# Reading a minibinder interface, one mutation at a time

The target is a HAMP domain-containing histidine kinase from Bacteroidota.

Target sequence: MIEALSLSVSASMPLSGISLQSFIDHLLYHPLAESLRRSDSQVVNEIPAEFSLRKDEAKIFPVIKELLTVVLMNARKGNITVRAEKFRDIMILEIEDCNNYNGYALDYSLRSLESLARLAGGHISAKGQQQLVSTVSFSFPTA

Starting binder sequence: SRRARERRRRELLEDLDDHILEFAQLLVAYRRYLSEVAATGGGGRTREEIRDKIAEHLRSLARESVAIVEAQIKVVEALLE

In silico complex, binder last:
């Protein structure tokens, strides 16, 4: 039943865009579920439902997937919130962990993603590496 | 050579874009801080602590604004080569 409902929802997604909120939820449910369990972390998705990305922004989705992968791989009992904001034609995705385990390991892991983000037209930065609260930000232009 | 100049110009434009995207991140962080303060009445923070945090945000924004201008100047200089 649940799988049939999931397939039905996918088939009915609007052609004009893909929900960023739904994409993050999908990542946490399927490809990243093991990482979430192994890190014993919690993720709250606070992305507004109205934020969507067009199909021609498809280069952004792999960056978001890898970014969340890196955060979860470096988390330990993380208390993670995923947010998004739009400022004019720029989307800012933020991944905040209020139980930062090892911000230096996170920074090291993020280095491999910087070129991927730049190739997709975006920019990754991180703050709070030595503090209890760390934040990874990924900004990119949108329509 | 023409190809080398074109590659350099593209790289400078990408660097400018990086600074613009960083500035947007800083703006959103600042706006979120102001919203938090407005919603909580400061959340037990002193007036001085709030003022100092605002100054920190504004200094970061100003610094990145200068970086954007400097990146733009490099682009113009490359166009004039």

All structures and binding outcomes here are computed predictions, not laboratory measurements.

## 1. E22→S

Introduced into the starting binder, E22→S improves predicted binding. The starting design has no reliable placement on the target, whereas the variant settles with S22, in helix 1, against target H123. A small, uncharged side chain probably fits beside this ring more easily than glutamate. The variant becomes the incumbent, the design to beat.

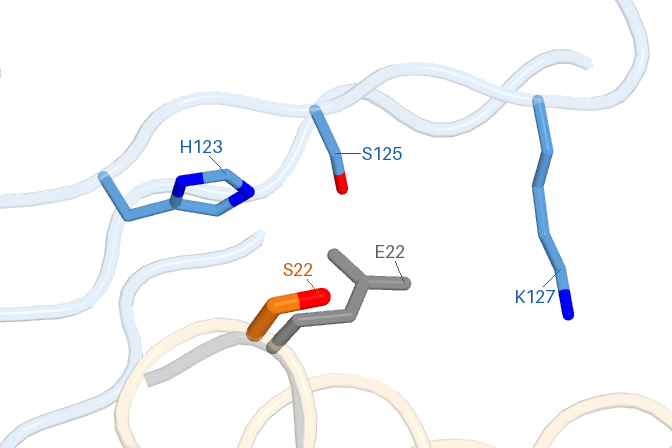
E22→S, with the old side chain in gray, the new one in orange, and target H123, S125 and K127 in blue. These views use one predicted model apiece and draw its polar contacts as dashes; the text goes by what most predictions agree on, which may be fewer bonds.

## 2. S22→Q

Modelled against the target, S22→Q falls far below the incumbent. Serine rests on target H123, but with glutamine the binder has no dependable pose. Glutamine is about the size of glutamate and uncharged, which suggests that length is the problem for both. S22 stays.

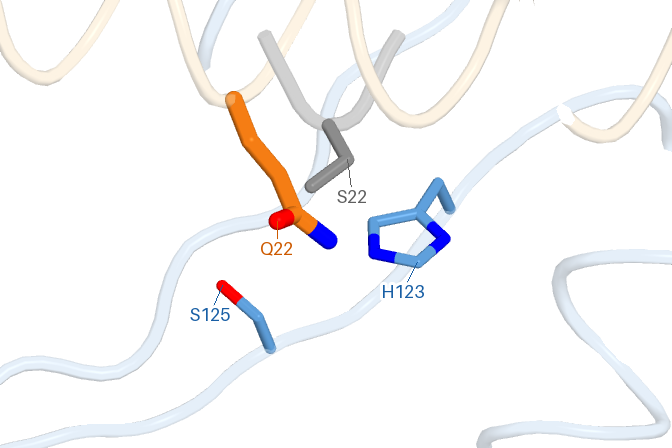
S22→Q, laid onto the earlier design's pose, with target H123 and S125.

## 3. S35→R

For S35→R, the predicted outcome is a gain of affinity. Serine at this point in helix 1 makes no lasting contact, while the longer, positively charged arginine reaches target E85. The resulting salt bridge, a pairing of opposite charges, likely explains the gain. R35 is carried forward with S22.

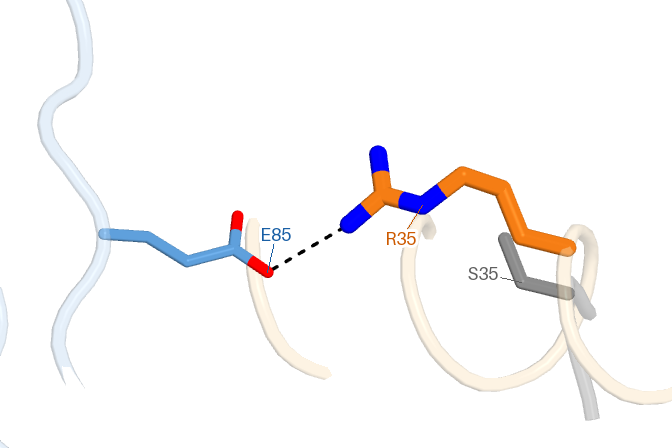
S35→R beside target E85.

## 4. Q25→L

With Q25→L, the binder is expected to grip the target far worse. Q25, in helix 1, hydrogen-bonds to the target's H123 backbone and to S125 and S139, and lies against S137 and S139. Leucine's side chain cannot form hydrogen bonds, and the variant finds no convincing pose. This polar patch seems to need a polar partner, so Q25 remains.

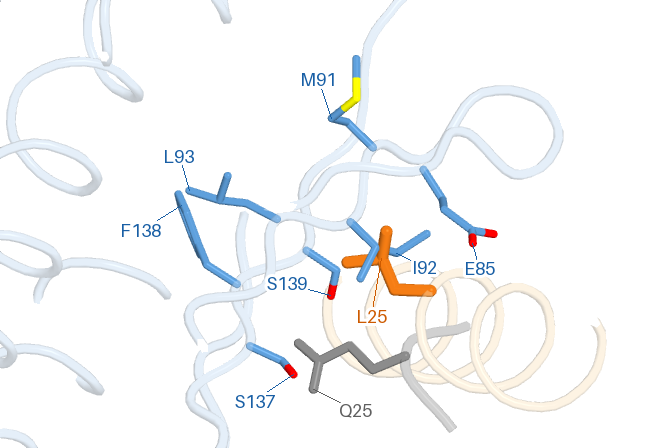
Q25→L, laid onto the earlier design's pose, with target residues including I92, S137 and S139.

## 5. V28→R

Placed in helix 1, V28→R is a large setback for predicted binding. Valine nestles against E85 and I92 on the target's strands; with arginine, the binder's placement becomes uncertain. Although target E85 offers an opposite charge, the site probably lacks room for so long a side chain. The incumbent keeps V28.

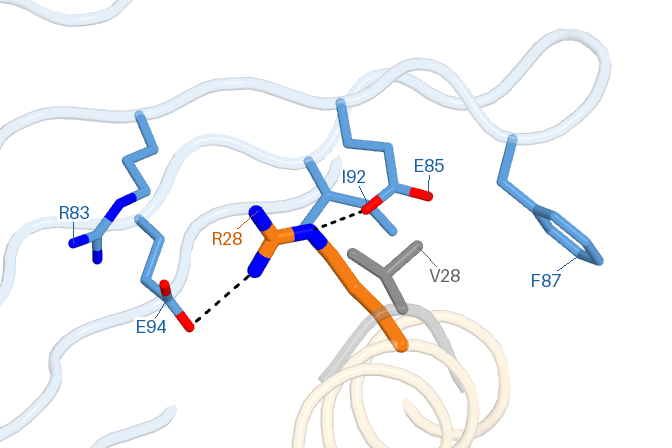
V28→R among target R83, E85, F87, I92 and E94.

## 6. D17→Q

The computed ranking puts D17→Q above the incumbent. Aspartate at this helix 1 position has no stable partner on the target. Glutamine, one carbon longer and able to donate a hydrogen bond, reaches the backbone of G121 in a target loop. That bond plausibly supplies the gain, and Q17 joins S22 and R35.

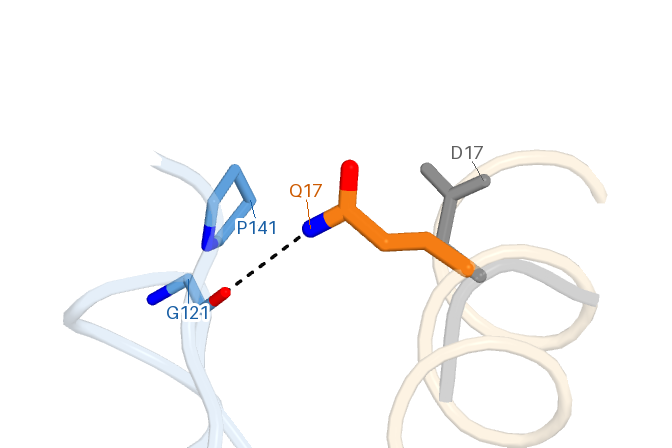
D17→Q near target G121 and P141.

## 7. R32→L

The prediction for R32→L is a large loss of affinity. R32, in helix 1, forms a salt bridge with target E94 while sitting near the positive charge of target R83. Leucine removes both the attraction and the possible repulsion, and no reliable pose remains. The bridge appears to be worth more than the repulsion costs. R32 is retained.

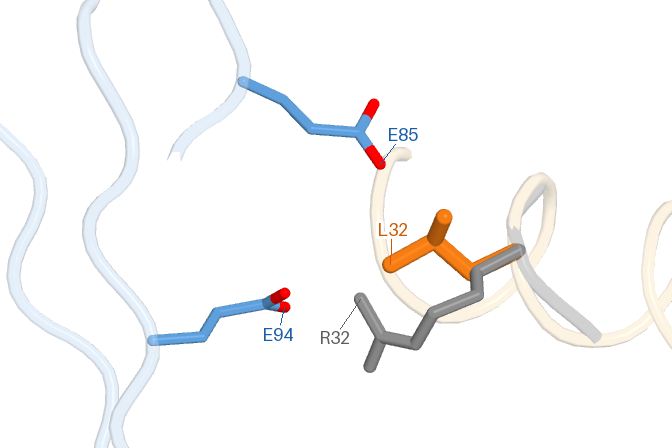
R32→L, laid onto the earlier design's pose, with target E85 and E94.

## 8. L27→V

With L27→V, the binder is predicted to hold the target better. Both side chains lean from helix 1 onto target F87, but contacts appear elsewhere: binder A24 now meets F87 too, and binder R32 lies against target R83. The smaller valine may let the helix sit more snugly. The incumbent now carries Q17, S22, V27 and R35.

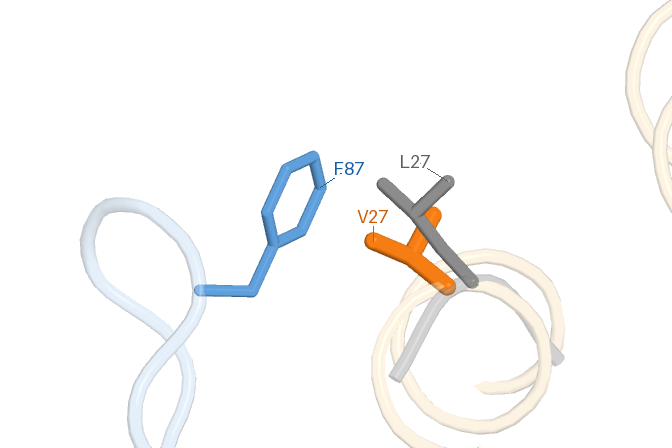
L27→V beside target F87.

## 9. V28→R

Introduced into this updated incumbent, V28→R is again a severe setback for modelled binding. Valine's contacts with target E85 and I92 give way to a complex with no well-defined arrangement. Adding Q17 and V27 to the binder has apparently not made room for arginine, and V28 stays.

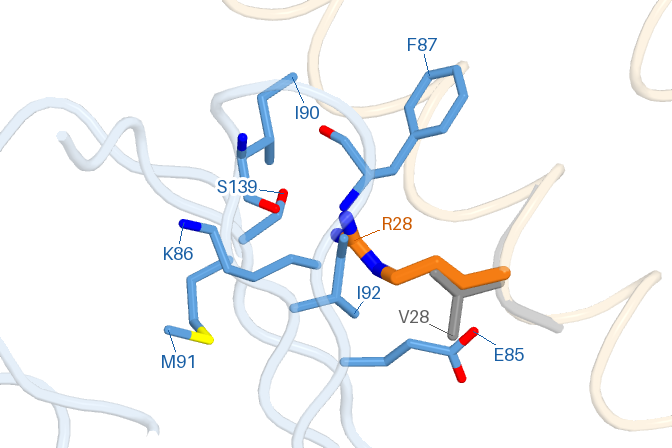
V28→R, laid onto the earlier design's pose, with target residues including E85, F87 and I92.

## 10. A24→W

In predicted binding, A24→W ranks far below the incumbent. Alanine, in helix 1, fits against a hydrophobic cluster of target F87, I90 and I92. Tryptophan keeps F87 and I90 but loses I92, and binder V27 also parts from F87. The bulky ring probably props the surfaces apart, so A24 is kept.

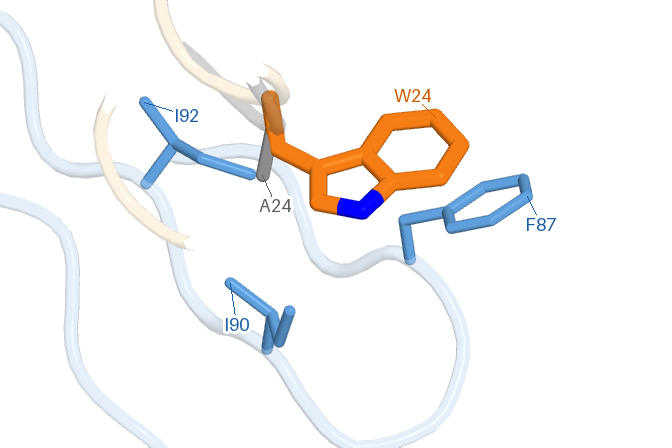
A24→W with target F87, I90 and I92.

## 11. R31→K

For R31→K, the prediction is essentially unchanged affinity. Arginine reaches from helix 1 to form a salt bridge with target E85 and a hydrogen bond to the backbone of target K86, while lysine holds no persistent contact. The contacts do not explain why this loss costs so little. The incumbent keeps R31.

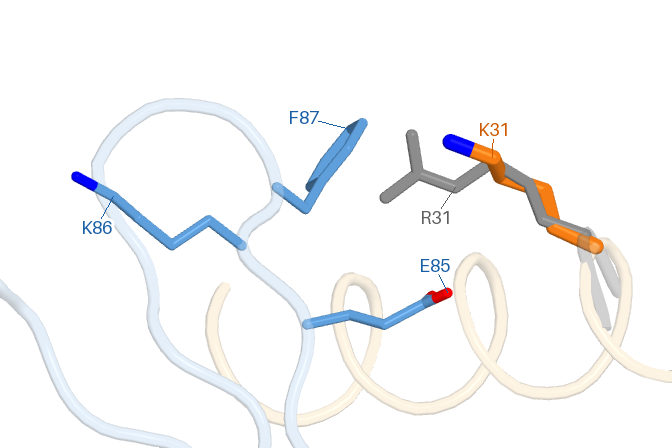
R31→K near target E85, K86 and F87.

## 12. L21→F

With L21→F, the binder's modelled grip is far weaker. Leucine, in helix 1, sits among target I90, G122, H123, S139, F140 and P141. Phenylalanine touches the same residues, but the backbone hydrogen bond to S139 disappears. Binder Q17 also loses its bond to target G121, and binder S22 leaves target H123.

Meanwhile, target R118 trades its salt bridge with binder D15 for one with D18 and gains a contact with binder E14. These shifts suggest that the larger ring displaces the helix. L21 remains.

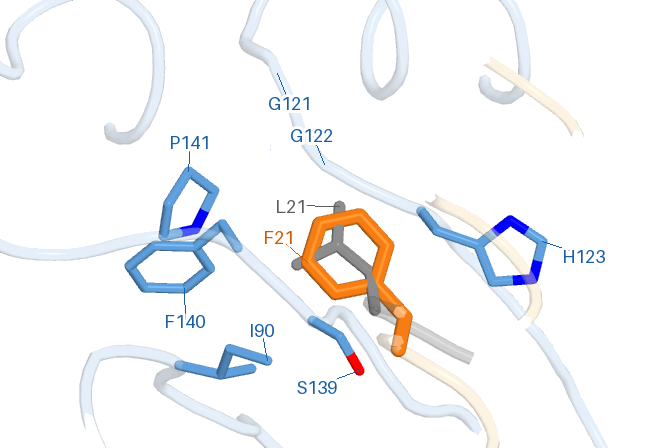
L21→F among target I90, G121, G122, H123, S139, F140 and P141.

## 13. E14→Q

Made in helix 1, E14→Q is a neutral change for predicted binding. Glutamate and glutamine both merely graze target R118. Removing the negative charge has little effect, so any attraction to that arginine seems minor. The incumbent stands.

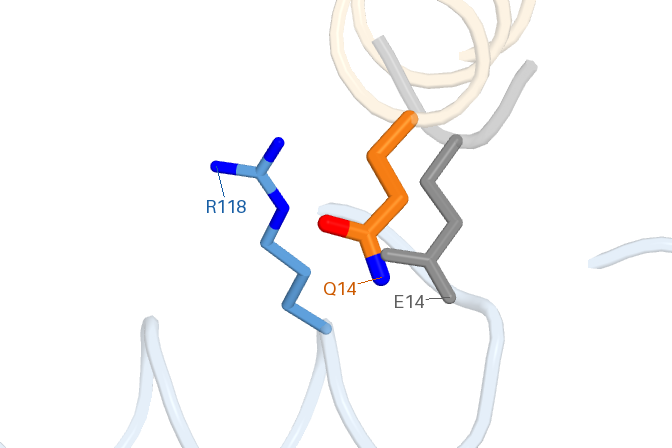
E14→Q beside target R118.

## 14. E14→L

The computed comparison places E14→L level with the incumbent. Leucine, like glutamate, only brushes target R118. A hydrophobic side chain generally helps when it is buried, and this position probably offers too little cover. The mutation is not adopted.

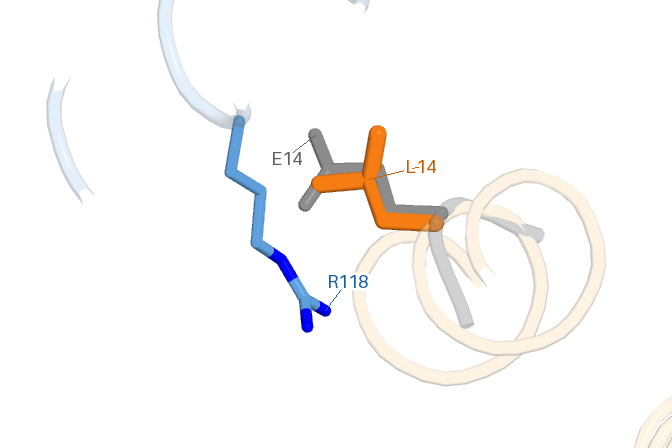
E14→L beside target R118.

## 15. E56→D

The expected result of E56→D is no appreciable change in affinity. The position lies in binder helix 2, where neither acid makes a sustained contact with the target. Shortening a side chain while keeping its charge would be expected to matter little there. E56 stays.

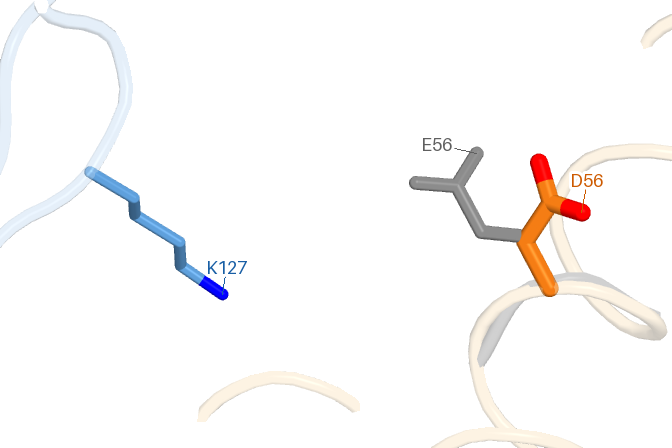
E56→D shown with target K127.

## 16. E14→K

With E14→K, the binder is predicted to grip about as well as before. Glutamate scarcely reaches target R118, whereas lysine hydrogen-bonds to its backbone. The new bond brings no clear benefit, perhaps because water competes for such bonds at the edge of an interface. E14 is retained.

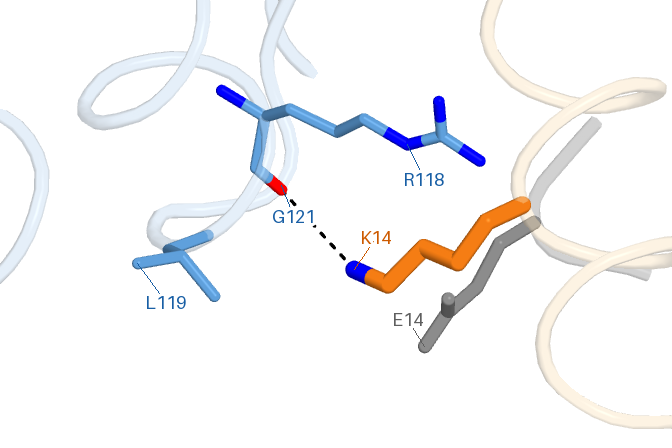
E14→K near target R118, L119 and G121.

## 17. R32→I

Introduced into the incumbent, R32→I is a major setback for predicted binding. Arginine bridges to target E94 and rests on target R83, but isoleucine only skims these two and target E85. Binder E36 also ends up near target E96, another negative charge. As with leucine here, the missing salt bridge is a likely cause, and R32 stays.

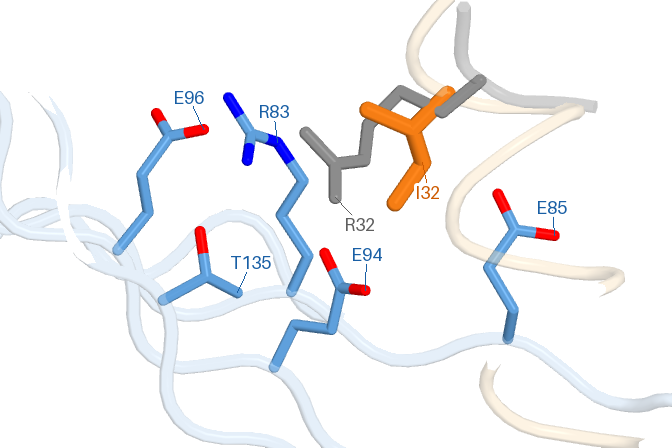
R32→I among target R83, E85, E94, E96 and T135.

## The resulting design

The best design overall is D17→Q + E22→S + L27→V + S35→R. It ranks far above the start in predicted binding and has a confidently modelled interface.

Final binder sequence: SRRARERRRRELLEDLQDHILSFAQLVVAYRRYLREVAATGGGGRTREEIRDKIAEHLRSLARESVAIVEAQIKVVEALLE

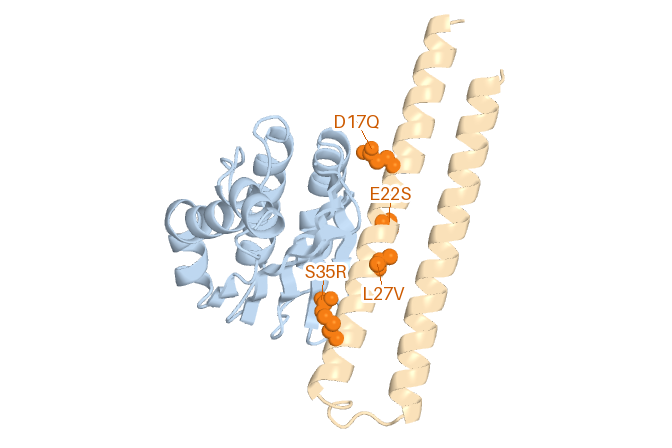
The whole final complex, with the target in pale blue, the binder in pale orange, and the side chains that differ from the start as orange spheres.

## What this target wants from a binder

The predictions favor one helix laid across the target's strands, with modestly sized hydrophobic side chains at its center. Binder L21 fills the site around target I90, H123 and P141. Binder F23, A24 and V27 gather around target F87, while A24 and V28 cover target I92.

Beside this core, the models favor polar side chains of suitable length. Binder Q25 bonds to target S125, S139 and the H123 backbone, and binder Q17 reaches the backbone of target G121. Binder D18 and a small S22 both meet target H123. Charge pairs flank these contacts: binder D15 with target R118 at one end, and at the other, binder R32 with target E94 and binder R31 and R35 with target E85. Binder positions 14, 31 and 56 tolerate the substitutions tried, without predicted gain.

The predictions argue against extra bulk at binder positions 21, 22, 24 and 28, and against hydrophobic replacements for Q25 or R32.